# Nanobody substitutions against a PTS EIIA type-4 domain-containing protein

A phenylalanine at the end of a helix is the most distinctive residue of this site on the target, a PTS EIIA type-4 domain-containing protein. A polar loop follows it, and another helix nearby mixes hydrophobic side chains with hydrogen-bonding ones. The binder is a 120-residue nanobody. Every structure and effect described here is computed rather than measured.

Target sequence: MSKLVLTSHGRFCEELKKSVELIFGEQPEIYTLPLLPEEGEADYIKKFEAIKAETNGEKLIVLADLMGGTPANQISKYVMKGEDIDLYTGMNMPMCISYLNAQMTGQPLNLINDATAGVKLLNDMLPKQ

Starting nanobody: QVQLVESGGGLVQAGGSLRLSCAASGSDFRLIMMGWYRQAPGKQRELVAAINILGTLAYGDFVKGRFTISRGNAKNTVYLQMNSLSVEDTAVYYCAAIFVTRGKKRVEYWGQGTQVTVSS

The predicted pose of the binder on its target:
Amino acid sequence: MSKLVLTSHGRFCEELKKSVELIFGEQPEIYTLPLLPEEGEADYIKKFEAIKAETNGEKLIVLADLMGGTPANQISKYVMKGEDIDLYTGMNMPMCISYLNAQMTGQPLNLINDATAGVKLLNDMLPKQ
Amino acid sequence: QVQLVESGGGLVQAGGSLRLSCAASGSDFRLIMMGWYRQAPGKQRELVAAINILGTLAYGDFVKGRFTISRGNAKNTVYLQMNSLSVEDTAVYYCAAIFVTRGKKRVEYWGQGTQVTVSS
Repeated sequence: MSKLVLTSHGRFCEELKKSVELIFGEQPEIYTLPLLPEEGEADYIKKFEAIKAETNGEKLIVLADLMGGTPANQISKYVMKGEDIDLYTGMNMPMCISYLNAQMTGQPLNLINDATAGVKLLNDMLPKQ
Repeated sequence: QVQLVESGGGLVQAGGSLRLSCAASGSDFRLIMMGWYRQAPGKQRELVAAINILGTLAYGDFVKGRFTISRGNAKNTVYLQMNSLSVEDTAVYYCAAIFVTRGKKRVEYWGQGTQVTVSS
């Protein structure tokens, strides 16, 4: 069993969780970890450690907003130490929904494919006038 | 209270087809996922097919294109078209649904199951 952590510059991860919950109902197993403008790395890490404590050593699936940003870089240090964390970047709403679908159906995660499959120029798919 | 009404099971010869249906009825719930699971004797229950509120489909690996889940014209109804059946498909097939209540609480319901038996 895994837990989902959404992390971002600012409160994007919180609003993303709310948007997902508008469709799928409350998701108490989704945690959010914003990096706020007034926070440094130590503040961010303290919040992440609190999430780890709440999840009691369960595997974490971490979705970060931006490859190479502070959230991703800080969590990557935990991955390099061998902690049970799968870290994804380029977080979007289809990626979050992919996690929930896998959880609801018992299927393996397919986050990268589903996140990118939802990115389309819709003009190419609409009927021509 | 939500109820799941299943139909369409039975006995069929190998190579044949069956169509299962499931309808969810009840008061003001929002259906976020509906689908079919199966359980053969001595085996774990496994996903056959599911469709979520956004129309996203999921199939178990064993399906290999033989089964198709779809929505019916009636609200909260799904069908499972099962083609090219083999003896390995013999199992109890359960309709399952996940709802969101007005309190935003997720609730999971299971049908009583319908037997599908494929004879060689």

Numbering is sequential along each chain and follows no antibody scheme. Each mutant is made from and compared with the working design, the best sequence so far.

## 1. I32->F

Does I32->F hurt or help binding? It hurts predicted binding badly, and the working design stands. In CDR1, binder I32 rests against target F24. Phenylalanine is also hydrophobic, but its larger, rigid ring may not fit that space. The mutant cannot be placed reliably on the target, so crowding is only an inference.

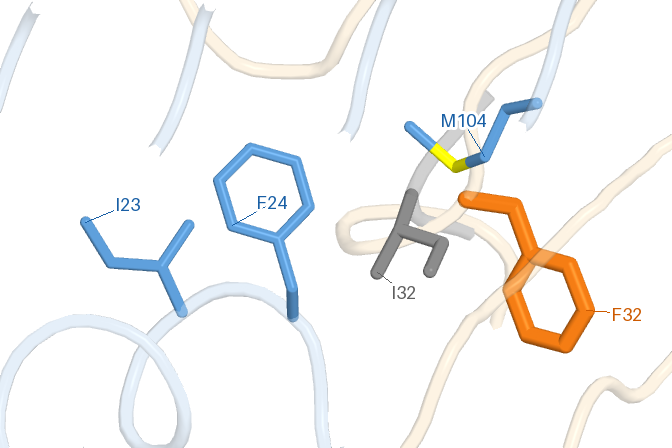
I32->F laid onto the earlier design's pose, with the old side chain gray, the new one orange, and target I23, F24 and M104 blue. These views use one predicted model apiece and draw its polar contacts as dashes; a bond that most other predictions lack is treated as absent in the text.

## 2. R30->F/A58->T

If I introduce R30->F/A58->T, does binding go down? Yes, predicted binding drops sharply. Binder R30, in CDR1, hydrogen-bonds to the backbone of target L22 and I23 and lies against I23, while A58 in CDR2 grazes target T105. A phenylalanine side chain cannot donate hydrogen bonds, which may matter, but with two substitutions and an uncertain pose the cause stays open. Neither is kept.

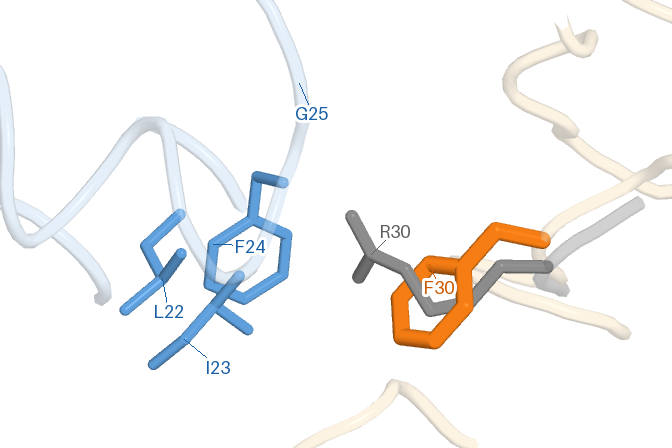
R30->F laid onto the earlier design's pose, beside target L22, I23, F24 and G25.

## 3. Y59->L/R106->W

What impact does Y59->L/R106->W have on binding strength? Predicted strength decreases greatly. The backbone of binder Y59, in CDR2, hydrogen-bonds to target Q107, and R106 in CDR3 hydrogen-bonds to target Q27 while touching target M104. Tryptophan may be too bulky for this partly polar spot, or leucine may support CDR2 poorly. No dependable pose distinguishes these possibilities, and both substitutions are dropped.

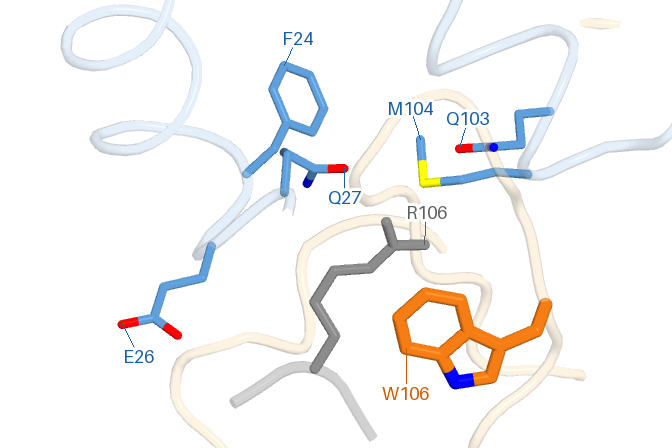
R106->W laid onto the earlier design's pose, near target F24, E26, Q27, Q103 and M104.

## 4. M33->I/L54->M

True or false: M33->I/L54->M changes binding very little? False; predicted binding deteriorates severely, and neither is kept. Binder L54, in CDR2, sits on the hydrophobic patch of target I23, F24 and I97, whereas M33 in CDR1 only brushes target M104. A flexible methionine may fill the patch less well than branched leucine, but the mutant's placement is uncertain and I33 could also be responsible.

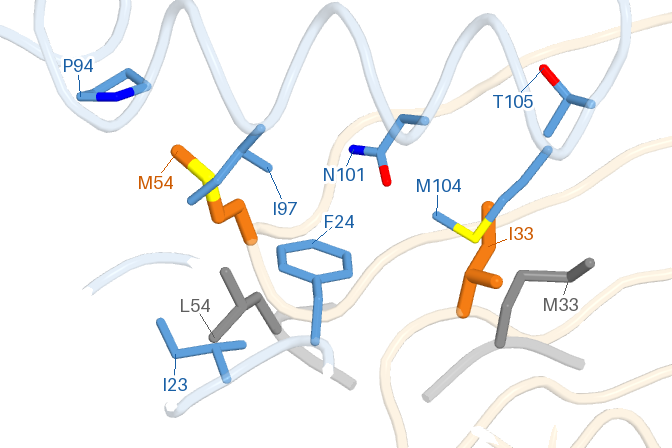
L54->M and M33->I with target I23, F24, P94, I97, N101, M104 and T105.

## 5. L54->F/T56->I

Would you expect L54->F/T56->I to loosen the binder's hold? Yes, the modelled hold loosens greatly. A ring replaces the leucine that fitted against target I23, F24 and I97, and binder position 56 loses a hydroxyl near target N101. No trustworthy pose emerges, but the result suggests that hydrophobic bulk is insufficient without a matching shape. The working design stays.

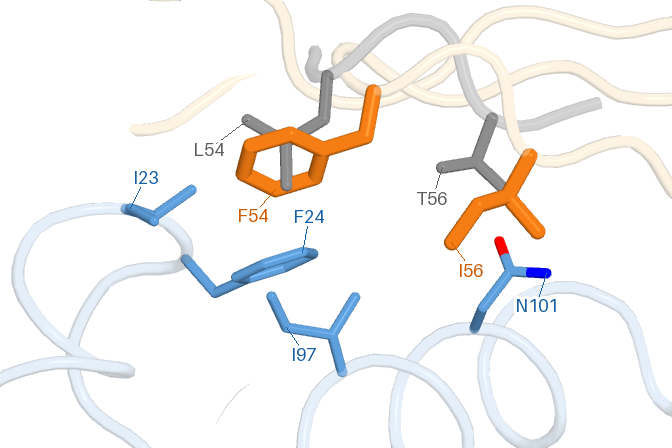
L54->F and T56->I with target I23, F24, I97 and N101.

## 6. N52->D/L54->E

Should I expect N52->D/L54->E to leave binding intact, or change it? Expect a large change for the worse. Binder N52 hydrogen-bonds to target N101, and aspartate lacks its amide donor. Glutamate at 54 would bring charge onto the target's hydrophobic patch, where shedding water is costly. Either could explain why the mutant has no settled pose, and neither is kept.

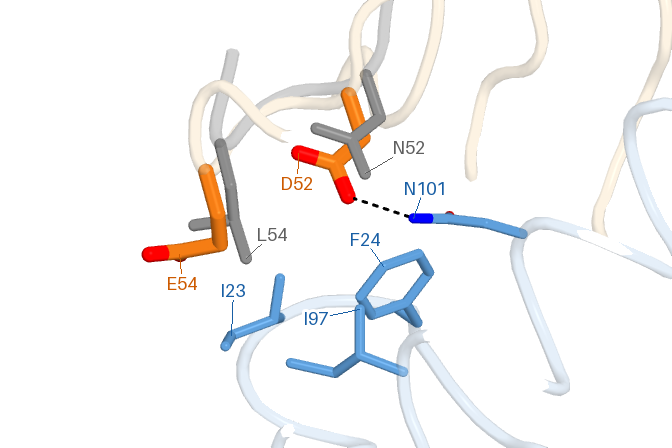
N52->D and L54->E with target I23, F24, I97 and N101.

## 7. M33->L/K104->R

Does M33->L/K104->R hurt or help? Neither: predicted binding is about the same, so the working design stays. Binder L33 lies against target M104 and T105, where methionine only skimmed the former, but binder R106 loses its packing with target M104. Binder R104 retains the lysine's packing and backbone-to-backbone hydrogen bond with target E26. The gain and loss may cancel.

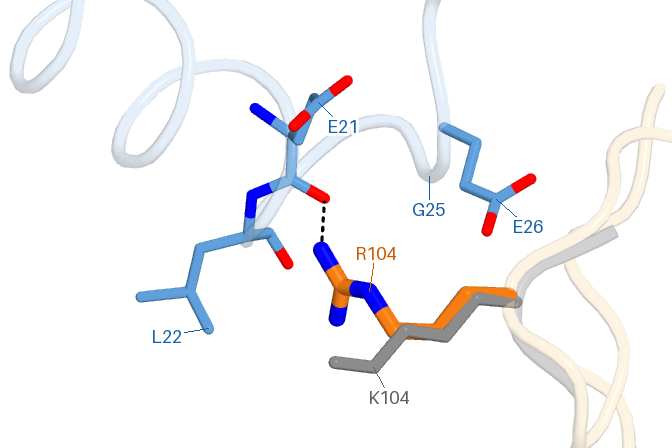
Binder K104->R with target E21, L22, G25 and E26.

## 8. Y59->A

If I introduce Y59->A alone, does binding go down? Yes, predicted binding falls steeply, and tyrosine stays. Binder Y59 hydrogen-bonds to target Q107 through its backbone, which alanine also has, so that contact does not explain the loss of a reliable pose. The ring may brace the nanobody around CDR2, which would also fit the result with leucine in mutant 3.

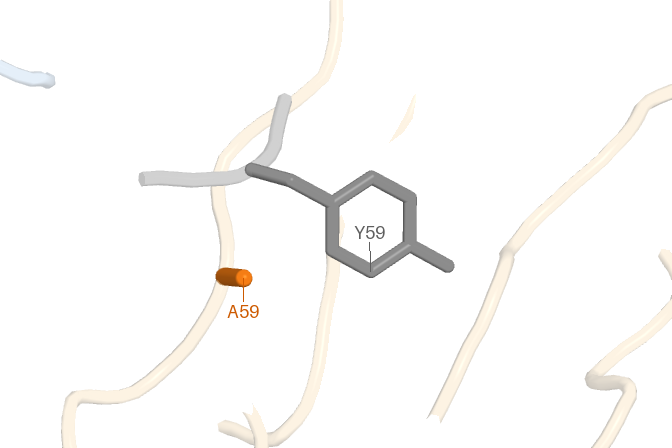
Y59->A, with no target residue close enough to be drawn.

## 9. T56->W

What does T56->W do to binding strength? Predicted strength increases. Threonine at this CDR2 position scarcely reaches target N101, while tryptophan lies against it. Binder M33 also gains contact with target N101 and T105, although binder R106 loses its hydrogen bond to target Q27 and its packing with target M104. The broad indole ring probably helps by covering more of the helix. This mutant becomes the working design.

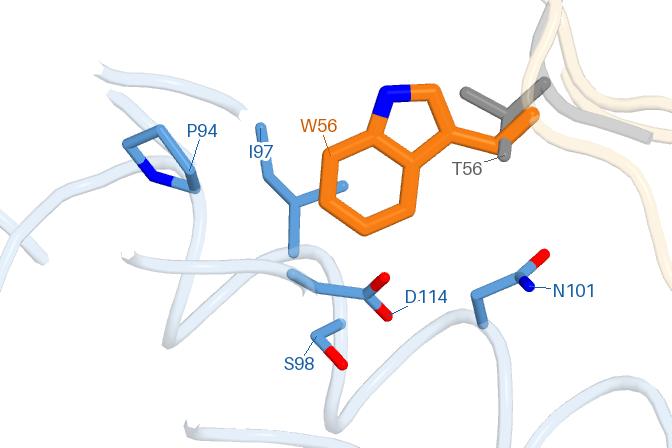
T56->W with target P94, I97, S98, N101 and D114.

## 10. A58->T/R106->Q

True or false: A58->T/R106->Q makes little difference to binding? False; predicted binding improves greatly, and both are carried forward. Binder A58 only grazed target Q107, whereas T58 hydrogen-bonds to target N101 and fits against T105 and Q107. Binder R106 had been left with glancing contacts, while the shorter, neutral Q106 hydrogen-bonds to the backbone of target F24.

Elsewhere, framework L47 gains contact with target T105, and binder M33 loses its packing with N101 and T105. Both new hydrogen bonds plausibly help, though their shares cannot be separated. T58 also appeared in mutant 2, which hints that F30 was the problem there, albeit in a different background.

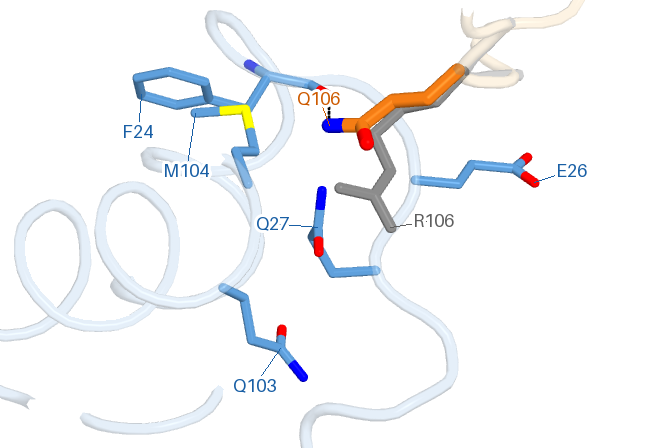
R106->Q with target F24, E26, Q27, Q103 and M104.

## 11. W56->S/T58->S

Would you expect W56->S/T58->S to loosen the hold? Yes, the predicted hold is far looser. In the working design, binder W56 now spans target P94, I97, S98 and D114, but S56 merely brushes N101. Binder S58 keeps a hydroxyl yet loses the hydrogen bond to target N101 and hardly reaches T105. Threonine's methyl group may both pack and orient its hydroxyl, though losing the indole could account for much of the drop. Neither serine is kept.

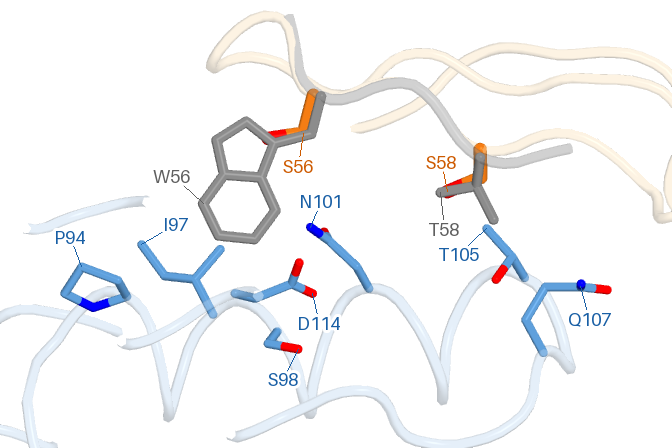
W56->S and T58->S with target P94, I97, S98, N101, T105, Q107 and D114.

## 12. I32->K/W56->Y

Should I expect I32->K/W56->Y to leave binding intact, or change it? It changes predicted binding much for the worse and is set aside. Binder I32 now touches target F24 and M104, a hydrophobic setting likely to disfavor a charged lysine. Tyrosine at 56 remains aromatic but offers less surface than tryptophan. Without a credible pose, the loss cannot be assigned to either.

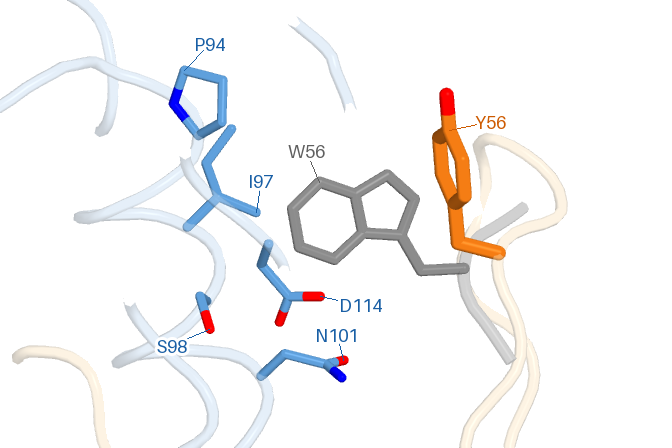
W56->Y laid onto the earlier design's pose, near target P94, I97, S98, N101 and D114.

## 13. I53->P/G103->R

Does I53->P/G103->R hurt or help? It hurts predicted binding, and neither is kept. In CDR2, binder P53 retains the isoleucine's contact with target F24 and adds I23. In CDR3, position 103 only skims target E26, before and after. These contacts do not explain the decline, though proline's restricted backbone might strain CDR2.

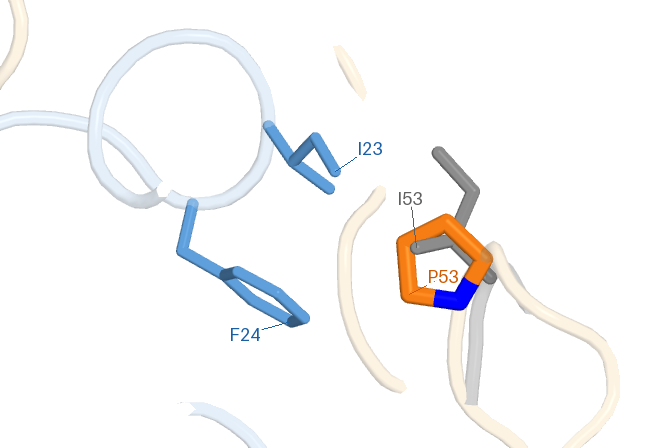
I53->P with target I23 and F24.

## 14. M33->L/G103->Q

If I introduce M33->L/G103->Q, does binding go down? No, predicted binding goes up, and both join the working design. Binder L33 sits against target M104 and T105, where methionine engaged only M104. Binder Q103, like glycine, makes little contact with target E26. Leucine's wider contact is a tempting explanation, but it brought no net gain in mutant 7, so the newer background or the glutamine may matter.

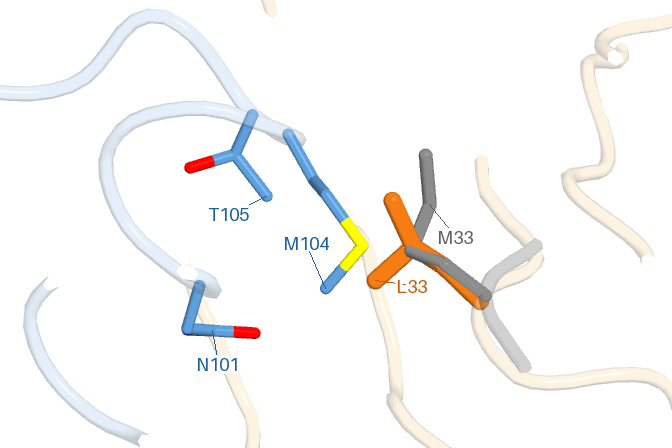
M33->L with target N101, M104 and T105.

## 15. R30->Q/V100->L

How does R30->Q/V100->L affect binding strength? Predicted strength is essentially unaffected, and the working design stays. Binder Q30 has no lasting target contact, giving up arginine's hydrogen bonds to target L22 and I23. In CDR3, L100 keeps valine's contact with target G25 but loses F24, which binder L54 picks up. The R30 bonds thus seem dispensable here, so mutant 2 may have suffered more from the added ring than from their loss.

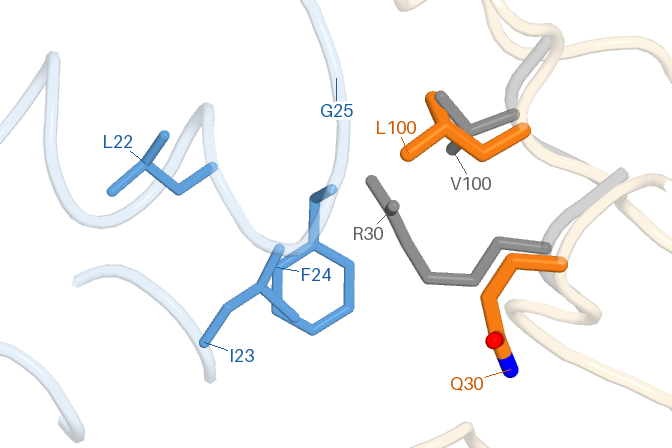
V100->L and R30->Q with target L22, I23, F24 and G25.

## 16. I32->V/I53->W

True or false: I32->V/I53->W changes binding very little? False; predicted binding deteriorates, and both are dropped. Binder V32 still reaches target F24 and M104, but W53 contacts target I23 in place of F24. The large ring may fit poorly beside the phenylalanine, although the smaller valine could also pack less snugly.

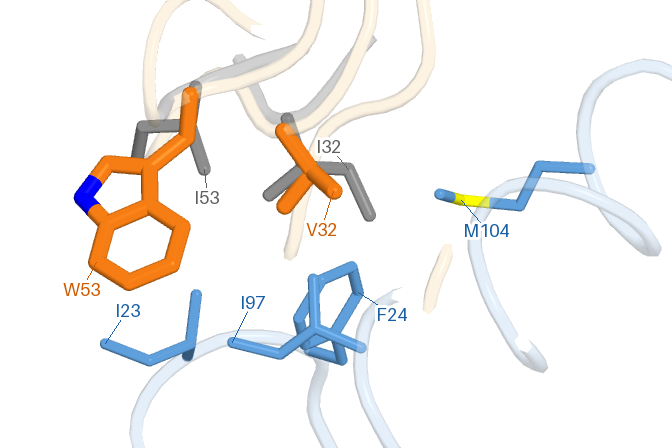
I32->V and I53->W with target I23, F24, I97 and M104.

## 17. W56->I/Q103->E

Would you expect W56->I/Q103->E to loosen the hold? Yes, the computed hold loosens, and the working design stands. Binder I56 only brushes target I97 and N101, where tryptophan covered P94, I97, S98 and D114. That lost coverage is the likelier cause, but binder E103, while touching as lightly as glutamine did, also puts a negative charge near target E26.

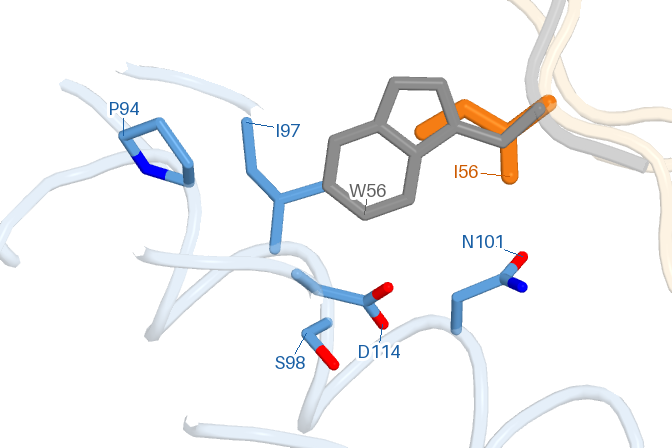
W56->I with target P94, I97, S98, N101 and D114.

## 18. L57->I/K104->M

Should I expect L57->I/K104->M to leave binding intact, or change it? It leaves predicted binding roughly intact, and neither is adopted. Binder position 57 has no persistent target contact with either side chain. The binder's new M104 preserves the packing and backbone hydrogen bond with target E26 and adds L22 and G25, while binder T58 loses contact with target T105. As in mutant 7, the backbone at 104 seems to matter more than the side chain.

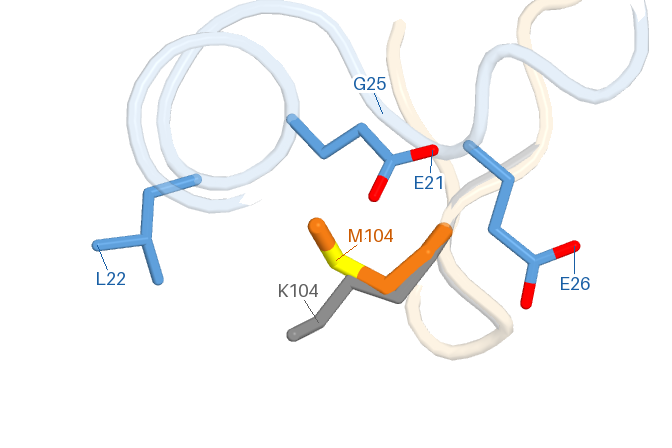
Binder K104->M with target E21, L22, G25 and E26.

## What this target wants from a binder

The best design overall is mutant 14, which carries M33->L/T56->W/A58->T/G103->Q/R106->Q. It has a confidently modelled interface and is predicted to bind far better than the start.

Final sequence: QVQLVESGGGLVQAGGSLRLSCAASGSDFRLILMGWYRQAPGKQRELVAAINILGWLTYGDFVKGRFTISRGNAKNTVYLQMNSLSVEDTAVYYCAAIFVTRQKKQVEYWGQGTQVTVSS

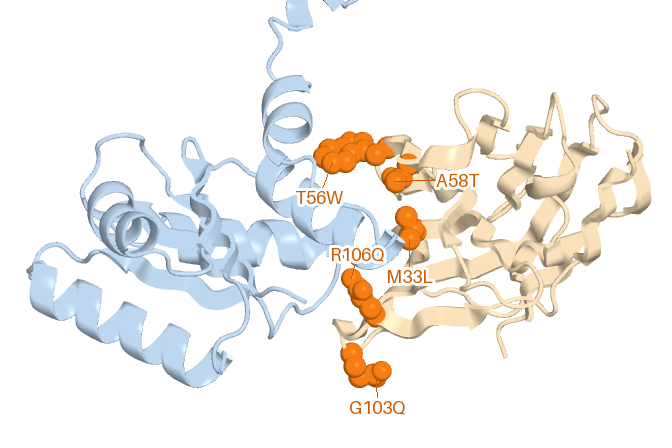
The whole final complex, with the target pale blue, the binder pale orange, and side chains that differ from the start as orange spheres.

The predictions favor medium-sized aliphatic side chains around target F24, I97 and M104, supplied by binder I32, L33, I53, L54, I98 and V100. They favor a broad tryptophan at binder position 56, the only gain isolated by a single substitution, covering target P94, I97, S98 and D114.

Around this packing, they favor neutral hydrogen-bonding groups: binder N52 and T58 for target N101, Q106 for the backbone of target F24, and framework Y37 for the backbone of target M104. Target E26 forms a salt bridge with binder K105 and pairs with the backbone of binder position 104, where lysine, arginine and methionine all appear acceptable. Binder position 30 appears to accept glutamine as well as arginine.

The predictions most directly disfavor phenylalanine at binder position 32 and trimming Y59 to alanine. Paired substitutions argue more tentatively against charge at 32, 52 or 54, phenylalanine at 30, methionine or phenylalanine at 54, proline or tryptophan at 53, and smaller side chains at 56 and 58.